Fitting a helical minibinder to a DUF1071 protein

How do you cover hydrophobic side chains when charged groups, hydroxyls and exposed backbone lie among them? Burying a greasy surface is usually favorable, but a polar group that loses its water needs another partner. This site on a DUF1071 domain-containing protein from an Acidobacteriota bacterium poses that problem to a 63-residue minibinder.

Target: MMTQAATETETTENQINETKTDLRSIREIVKDLSKPIAQKHLRKRRQGGKEITYLAWHDAVKYLDHFAPGWCYEIRSIDSVAGKLILTVRLSIPSLEGVIYREATGQEDEDLESYGNSSSNAESMALRRAAAKFGLGLSLYDQNK

Starting binder: MSPEERRRYLRRARRYFRIARHNARQYRKARAAGEEFDAYSYRQRARVFARGARRNVREVLSS

The two are predicted to dock like this:
Amino acid sequence: MMTQAATETETTENQINETKTDLRSIREIVKDLSKPIAQKHLRKRRQGGKEITYLAWHDAVKYLDHFAPGWCYEIRSIDSVAGKLILTVRLSIPSLEGVIYREATGQEDEDLESYGNSSSNAESMALRRAAAKFGLGLSLYDQNK
Amino acid sequence: MSPEERRRYLRRARRYFRIARHNARQYRKARAAGEEFDAYSYRQRARVFARGARRNVREVLSS
Repeated sequence: MMTQAATETETTENQINETKTDLRSIREIVKDLSKPIAQKHLRKRRQGGKEITYLAWHDAVKYLDHFAPGWCYEIRSIDSVAGKLILTVRLSIPSLEGVIYREATGQEDEDLESYGNSSSNAESMALRRAAAKFGLGLSLYDQNK
Repeated sequence: MSPEERRRYLRRARRYFRIARHNARQYRKARAAGEEFDAYSYRQRARVFARGARRNVREVLSS
């Protein structure tokens, strides 16, 4: 029935429109990701004799889940250079402008043990760097000076 | 391609296949345990290392 089909089409378009209304512009997502990080998610480590504050991999995932729902990542490639493994990660975020992505690299010594857990140094570094391109963790530069 | 270079590519390929198989096993365990993010990460690693291994073999075969 054409009226029912039109109604179903309008309902589908309304559901898509409601989904798109729930989607946010990439600018709004970046603004939220750039907000100060809650203290309970911050970690400390020494680097170069200084204590620095940083966001751990698992907490970065929580922030992405919250502010950038539908986000995902893909390990695009690996390379071996001078005993280092270099991973390229693509982080993708759905937005009103479509799926927006940023890529970044991470590296680590070629160590078989690093690839047997859910989070390697190179993979987490690449993801955090890609997330930083969407604003995540920018407030930490102010806190670290 | 020099014999040393050929051996280097093949050694890397074997190492990458080993890493890929390890992560494929970890993927199956994580999926069975309902650990979705861990499973996703293991699958990503298994795929990319297998692809890298094949690339290293291809370098030898194309030389």

All structures and binding outcomes here are computer predictions, not measurements. Each trial makes replacements in the best binder so far, called the baseline.

Trial 1. R12N+H22S+Y40K alters residues touching target S80, G116 and Y73, respectively. The predicted result is severely impaired binding. No reliable bound arrangement emerges, so the cause is unclear, though losing the binder's aromatic ring against target Y73 may contribute.

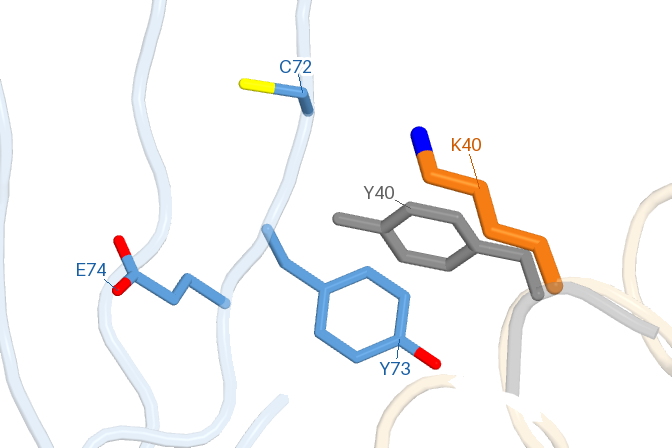
Y40K beside target C72, Y73 and E74, with the old side chain gray, the new one orange and target residues blue. Each close-up shows one of several predicted models, with close polar atoms joined by dashes; the description keeps to bonds found in a majority of the models.

Trial 2. In Y16W+R18F+E36A, only the old Y16 has steady contacts, lying against target I78 and L85 and hydrogen bonding to S80. Afterward the binder is predicted to bind more tightly, and it becomes the baseline. W16 touches the same residues and hydrogen bonds to target E110, while F18 reaches target L112. Either ring may help by burying more surface.

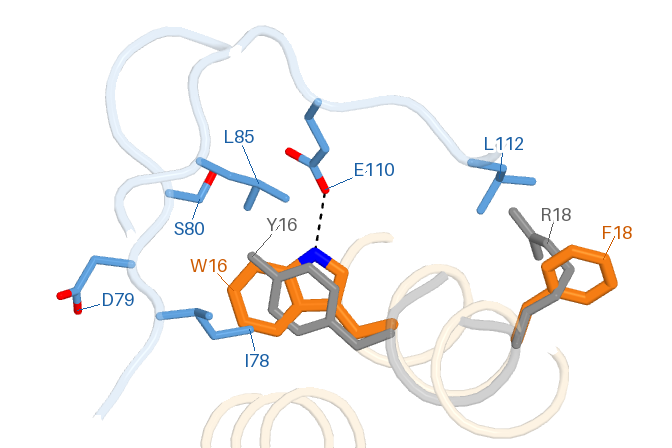
Y16W+R18F with target I78, S80, L85, E110 and L112.

Trial 3. R15W+R45Y+F49Y replaces two arginines paired with target E110 and E123, and a ring against target I78, L85 and Y115. The modeled complex suggests much looser binding. The binder shifts, with W15 on target L112 and Y115, and Y45 hydrogen bonding to target S119 and E123. Two bulky rings may fit poorly where flexible side chains formed salt bridges.

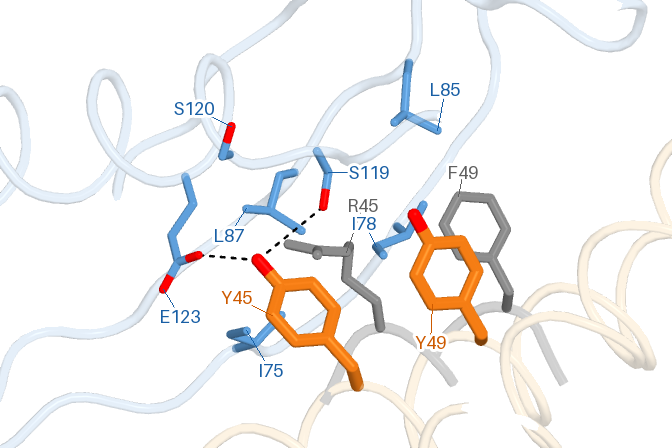
R45Y+F49Y with target I75, I78, S119 and E123.

Trial 4. I19L+Y42F+F49Y changes I19, on target L112 and Y115, Y42, bonded to the target backbone at N117 and S118, and F49 again. Predicted association is on par with the baseline, which stays. Most packing survives, while the hydrogen bonds from position 42 vanish, suggesting that they are dispensable.

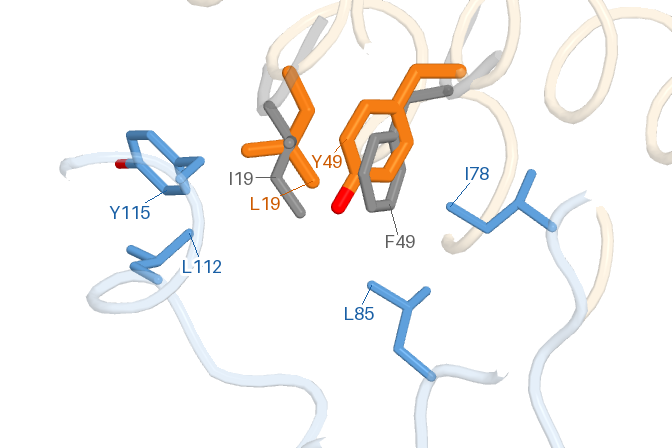
F49Y+I19L with target I78, L85, L112 and Y115.

Trial 5. A32R+F37H+D38E replaces A32, with no steady contact, F37, against target W57, V61 and Y73, and D38, grazing target S118. This variant is predicted to bind better and is carried forward. In a shifted pose, H37 hydrogen bonds to target D65, while E38 rests on target W57 and bonds to H58. R32 has no partner, so the new polar pairings are the likelier explanation.

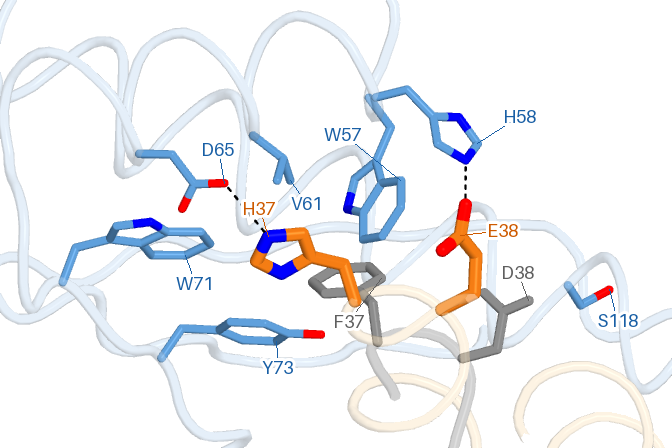
F37H+D38E with target W57, H58, V61 and D65.

Trial 6. R15K+W16F+H37R alters a salt bridge to target E110, an indole bonded to target S80 and E110, and the partner of target D65. This binder is expected to bind far less avidly. R37 forms a salt bridge with D65, but the pose moves and binder E38 loses target W57 and H58. One new charge pair may not repay disturbing its neighbors.

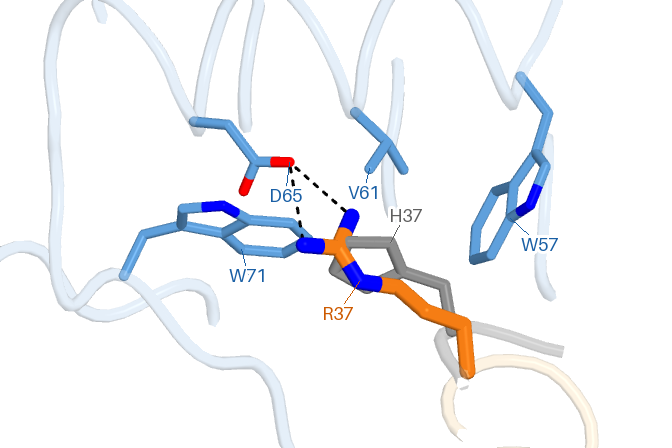
H37R with target W57, V61, D65 and W71.

Trial 7. I19L+R45H+G52M changes I19, on target Y115, R45, against target S119, S120 and E123, and G52, just reaching target I78. A large loss of predicted binding follows, with no dependable pose. Since I19L appeared tolerable earlier, suspicion falls on the rigid histidine or the added bulk at position 52.

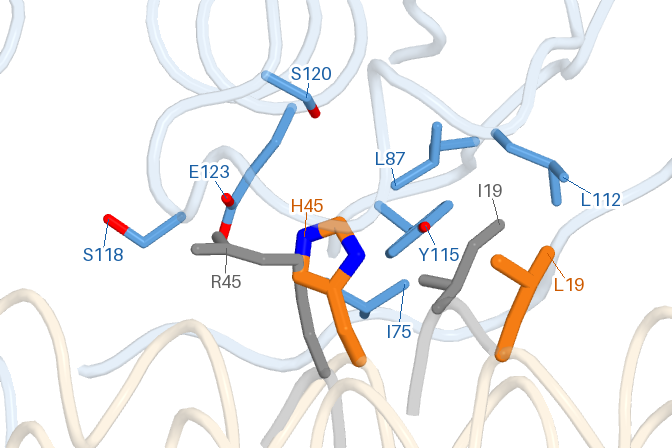
R45H+I19L with target L112, Y115, S120 and E123.

Trial 8. H22Y+S41N+F49H replaces a contact with target G116, a serine bonded to target Y73 and E123, and a ring on target I78, L85 and S119. Afterward, modeled binding is much looser. The binder shifts: Y22 has no steady partner, N41 only brushes target Y73, and H49 lacks the contact with target L85. Losing the serine's bonds and some hydrophobic cover could both matter.

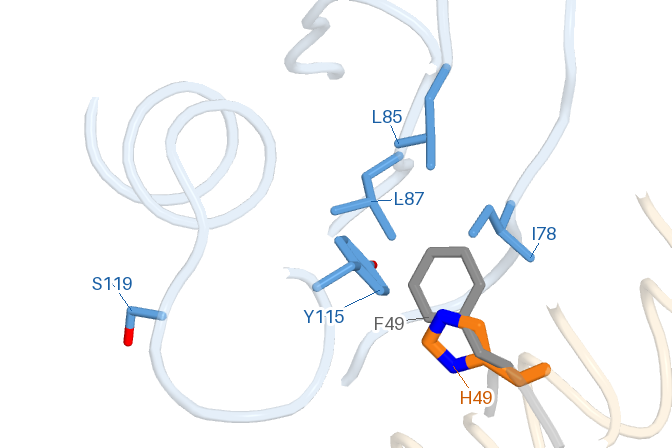
F49H with target I78, L85, Y115 and S119.

Trial 9. H22Y+E35Q+H37F changes the contact with target G116, a loop residue without a partner, and the histidine at target V61 and D65. The modeled complex suggests looser binding. F37 touches target W57, V61, W71 and Y73 but cannot hydrogen bond to D65, and binder E38 leaves W57. Polar pairing may be worth more here than broad packing, though H22Y could also be responsible.

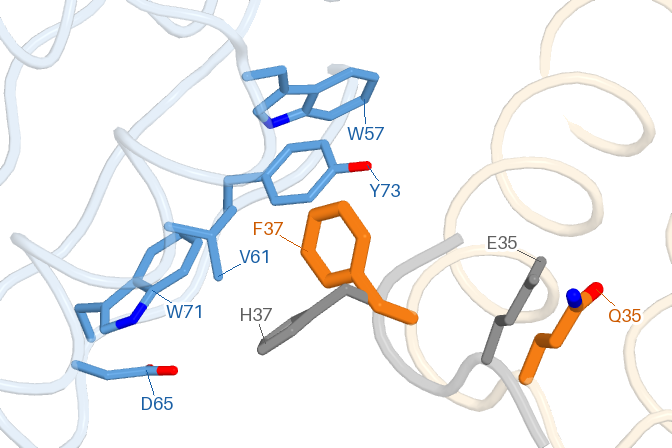
H37F+E35Q with target W57, V61, D65, W71 and Y73.

Trial 10. W16Y+H37F+V48Q replaces the indole on target I78 and D79, the same histidine, and a valine against target I75 and I78. Predicted association is strongly disfavored. Q48 bonds to the backbone of target I75, but the pose shifts and the bonds to target D65 and H58 disappear. Those losses, or an amide between two isoleucines, may explain the drop.

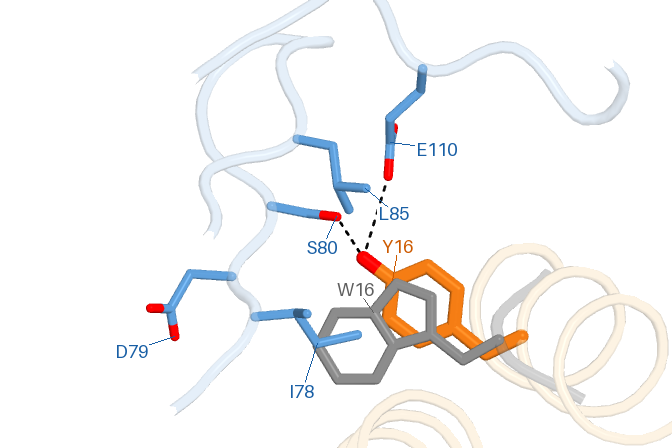
W16Y with target I78, D79, S80, L85 and E110.

Trial 11. R15K+W16F+R45Q changes the arginines paired with target E110 and E123, plus the indole bonded to target S80 and E110. The variant is predicted to bind better and becomes the baseline. K15 keeps the salt bridge and bonds to target S80, F16 covers target I78 through S80, and Q45 bonds to target S119 and S120. The amide seems well suited to those serines. K15 and F16 also appeared in trial 6, so the difference lies with H37R, R45Q or both.

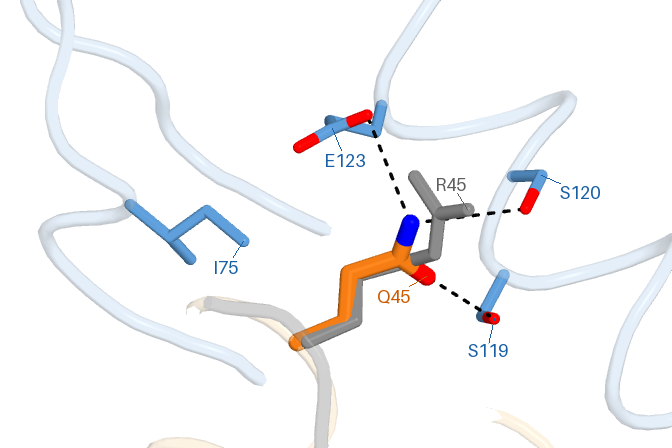
R45Q with target I75, S119, S120 and E123.

Trial 12. K15L+F16W+H37R replaces the lysine bridging target S80 and E110, the ring on target I78 through S80, and the histidine at target D65. This binder is expected to bind less avidly. W16 bonds to target E110 and R37 pairs with D65, but L15 offers only packing. The missing charge at position 15, or arginine's length at 37, may be the cost.

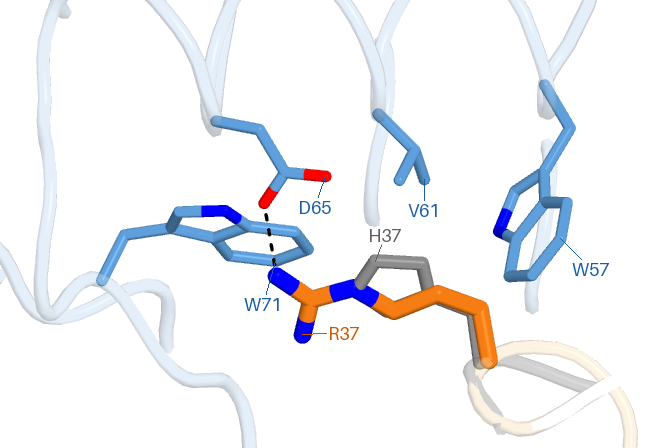
H37R beside target W57, V61, D65 and W71.

Trial 13. K15M+N23I+Q45H changes that lysine and two amides, both bonded to target S119 and one also to S120. The computed effect is a severe impairment, and the binder cannot be placed with confidence. Disrupting several polar links at once is a plausible cause.

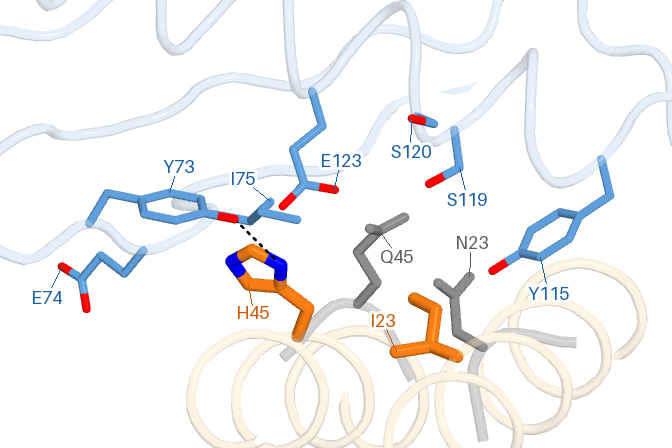
Q45H+N23I with target Y115, S119, S120 and E123.

Trial 14. K15E+F18G+Y40F alters the partner of target E110, a ring skimming target Y115, and a tyrosine bonded to the backbone of target Y73. Afterward the binder is predicted to bind far more loosely. With no trustworthy pose, the candidates are repulsion from E110, a helix weakened by glycine, and the missing tyrosine hydroxyl.

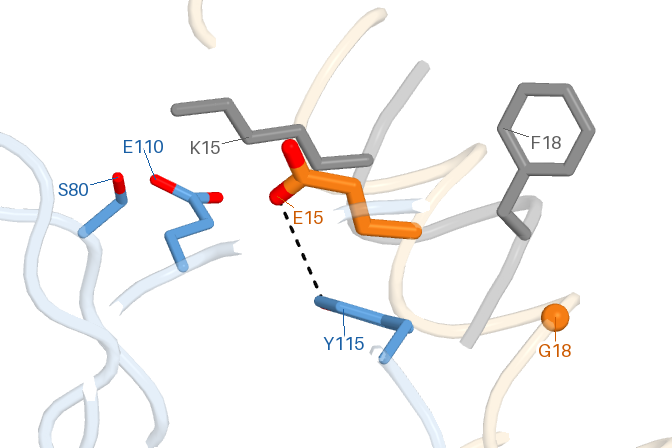
K15E+F18G with target S80, E110 and Y115.

Trial 15. I19F+H37F+E38Q replaces an isoleucine on target L85 and Y115 and the pair bonded to target D65 and H58. The modeled complex suggests much weaker binding. F19 additionally reaches target D111 and L112, but the binder shifts, both bonds disappear, and its K15 loses its salt bridge. Extra packing apparently fails to compensate.

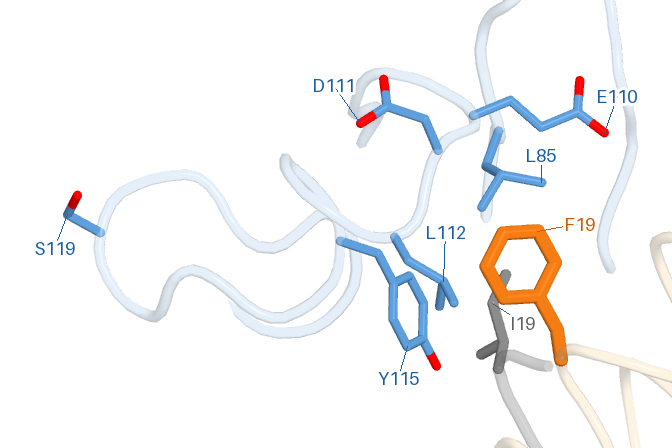
I19F with target L85, D111, L112 and Y115.

Trial 16. E38K+Y40M+Q45M changes hydrogen bonding partners of target H58, Y73, and S119 and S120, respectively. Computed association is strongly disfavored. In the shifted complex, K38 has no steady contact, M40 lies on target W71 and Y73, and M45 on target I75 and E123. The methionines probably occupy the space without satisfying its polar groups.

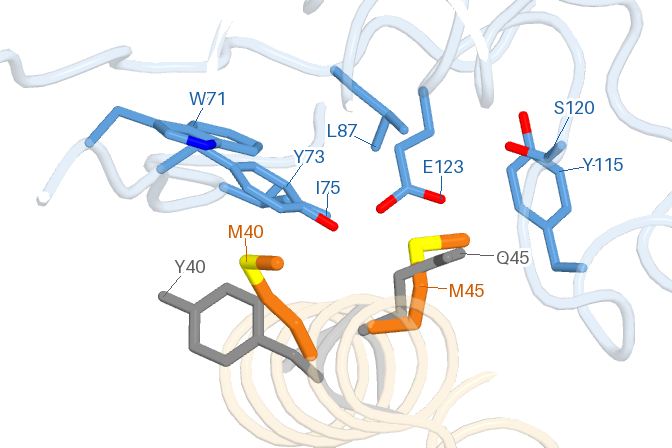
Q45M+Y40M with target W71, Y73, I75, S120 and E123.

The best design comes from trial 11 and is predicted to bind far better than the start, with a confidently modeled interface. It carries R15K+Y16F+R18F+A32R+E36A+F37H+D38E+R45Q.

Final binder: MSPEERRRYLRRARKFFFIARHNARQYRKARRAGEAHEAYSYRQQARVFARGARRNVREVLSS

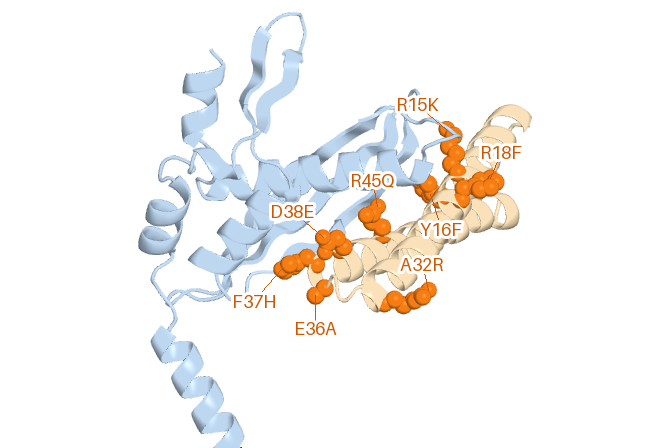
The final complex, with the target pale blue, the binder pale orange and side chains that differ from the start as orange spheres.

The predictions favor a hydrophobic center surrounded by matched polar partners, although grouped replacements leave individual contributions uncertain. In the center, binder I19, V48, F49 and an aromatic at position 16 cover target I75, I78, L85 and Y115.

On the binder's first helix, the favored features are a positive side chain at 15 for target E110 and an amide at 23 for target S119. On the second, they are histidine at 37 for target D65, glutamate at 38 for target W57 and H58, a small hydroxyl at 41 for target E123, and glutamine at 45 for target S119 and S120. Binder Y40 and Q44 hydrogen bond to the backbone of a target strand.

The predictions disfavor combinations that remove the positive charge at 15, put a ring or methionine at 45, replace Y40, or trade the polar pair at 37 and 38 for more hydrophobic contact.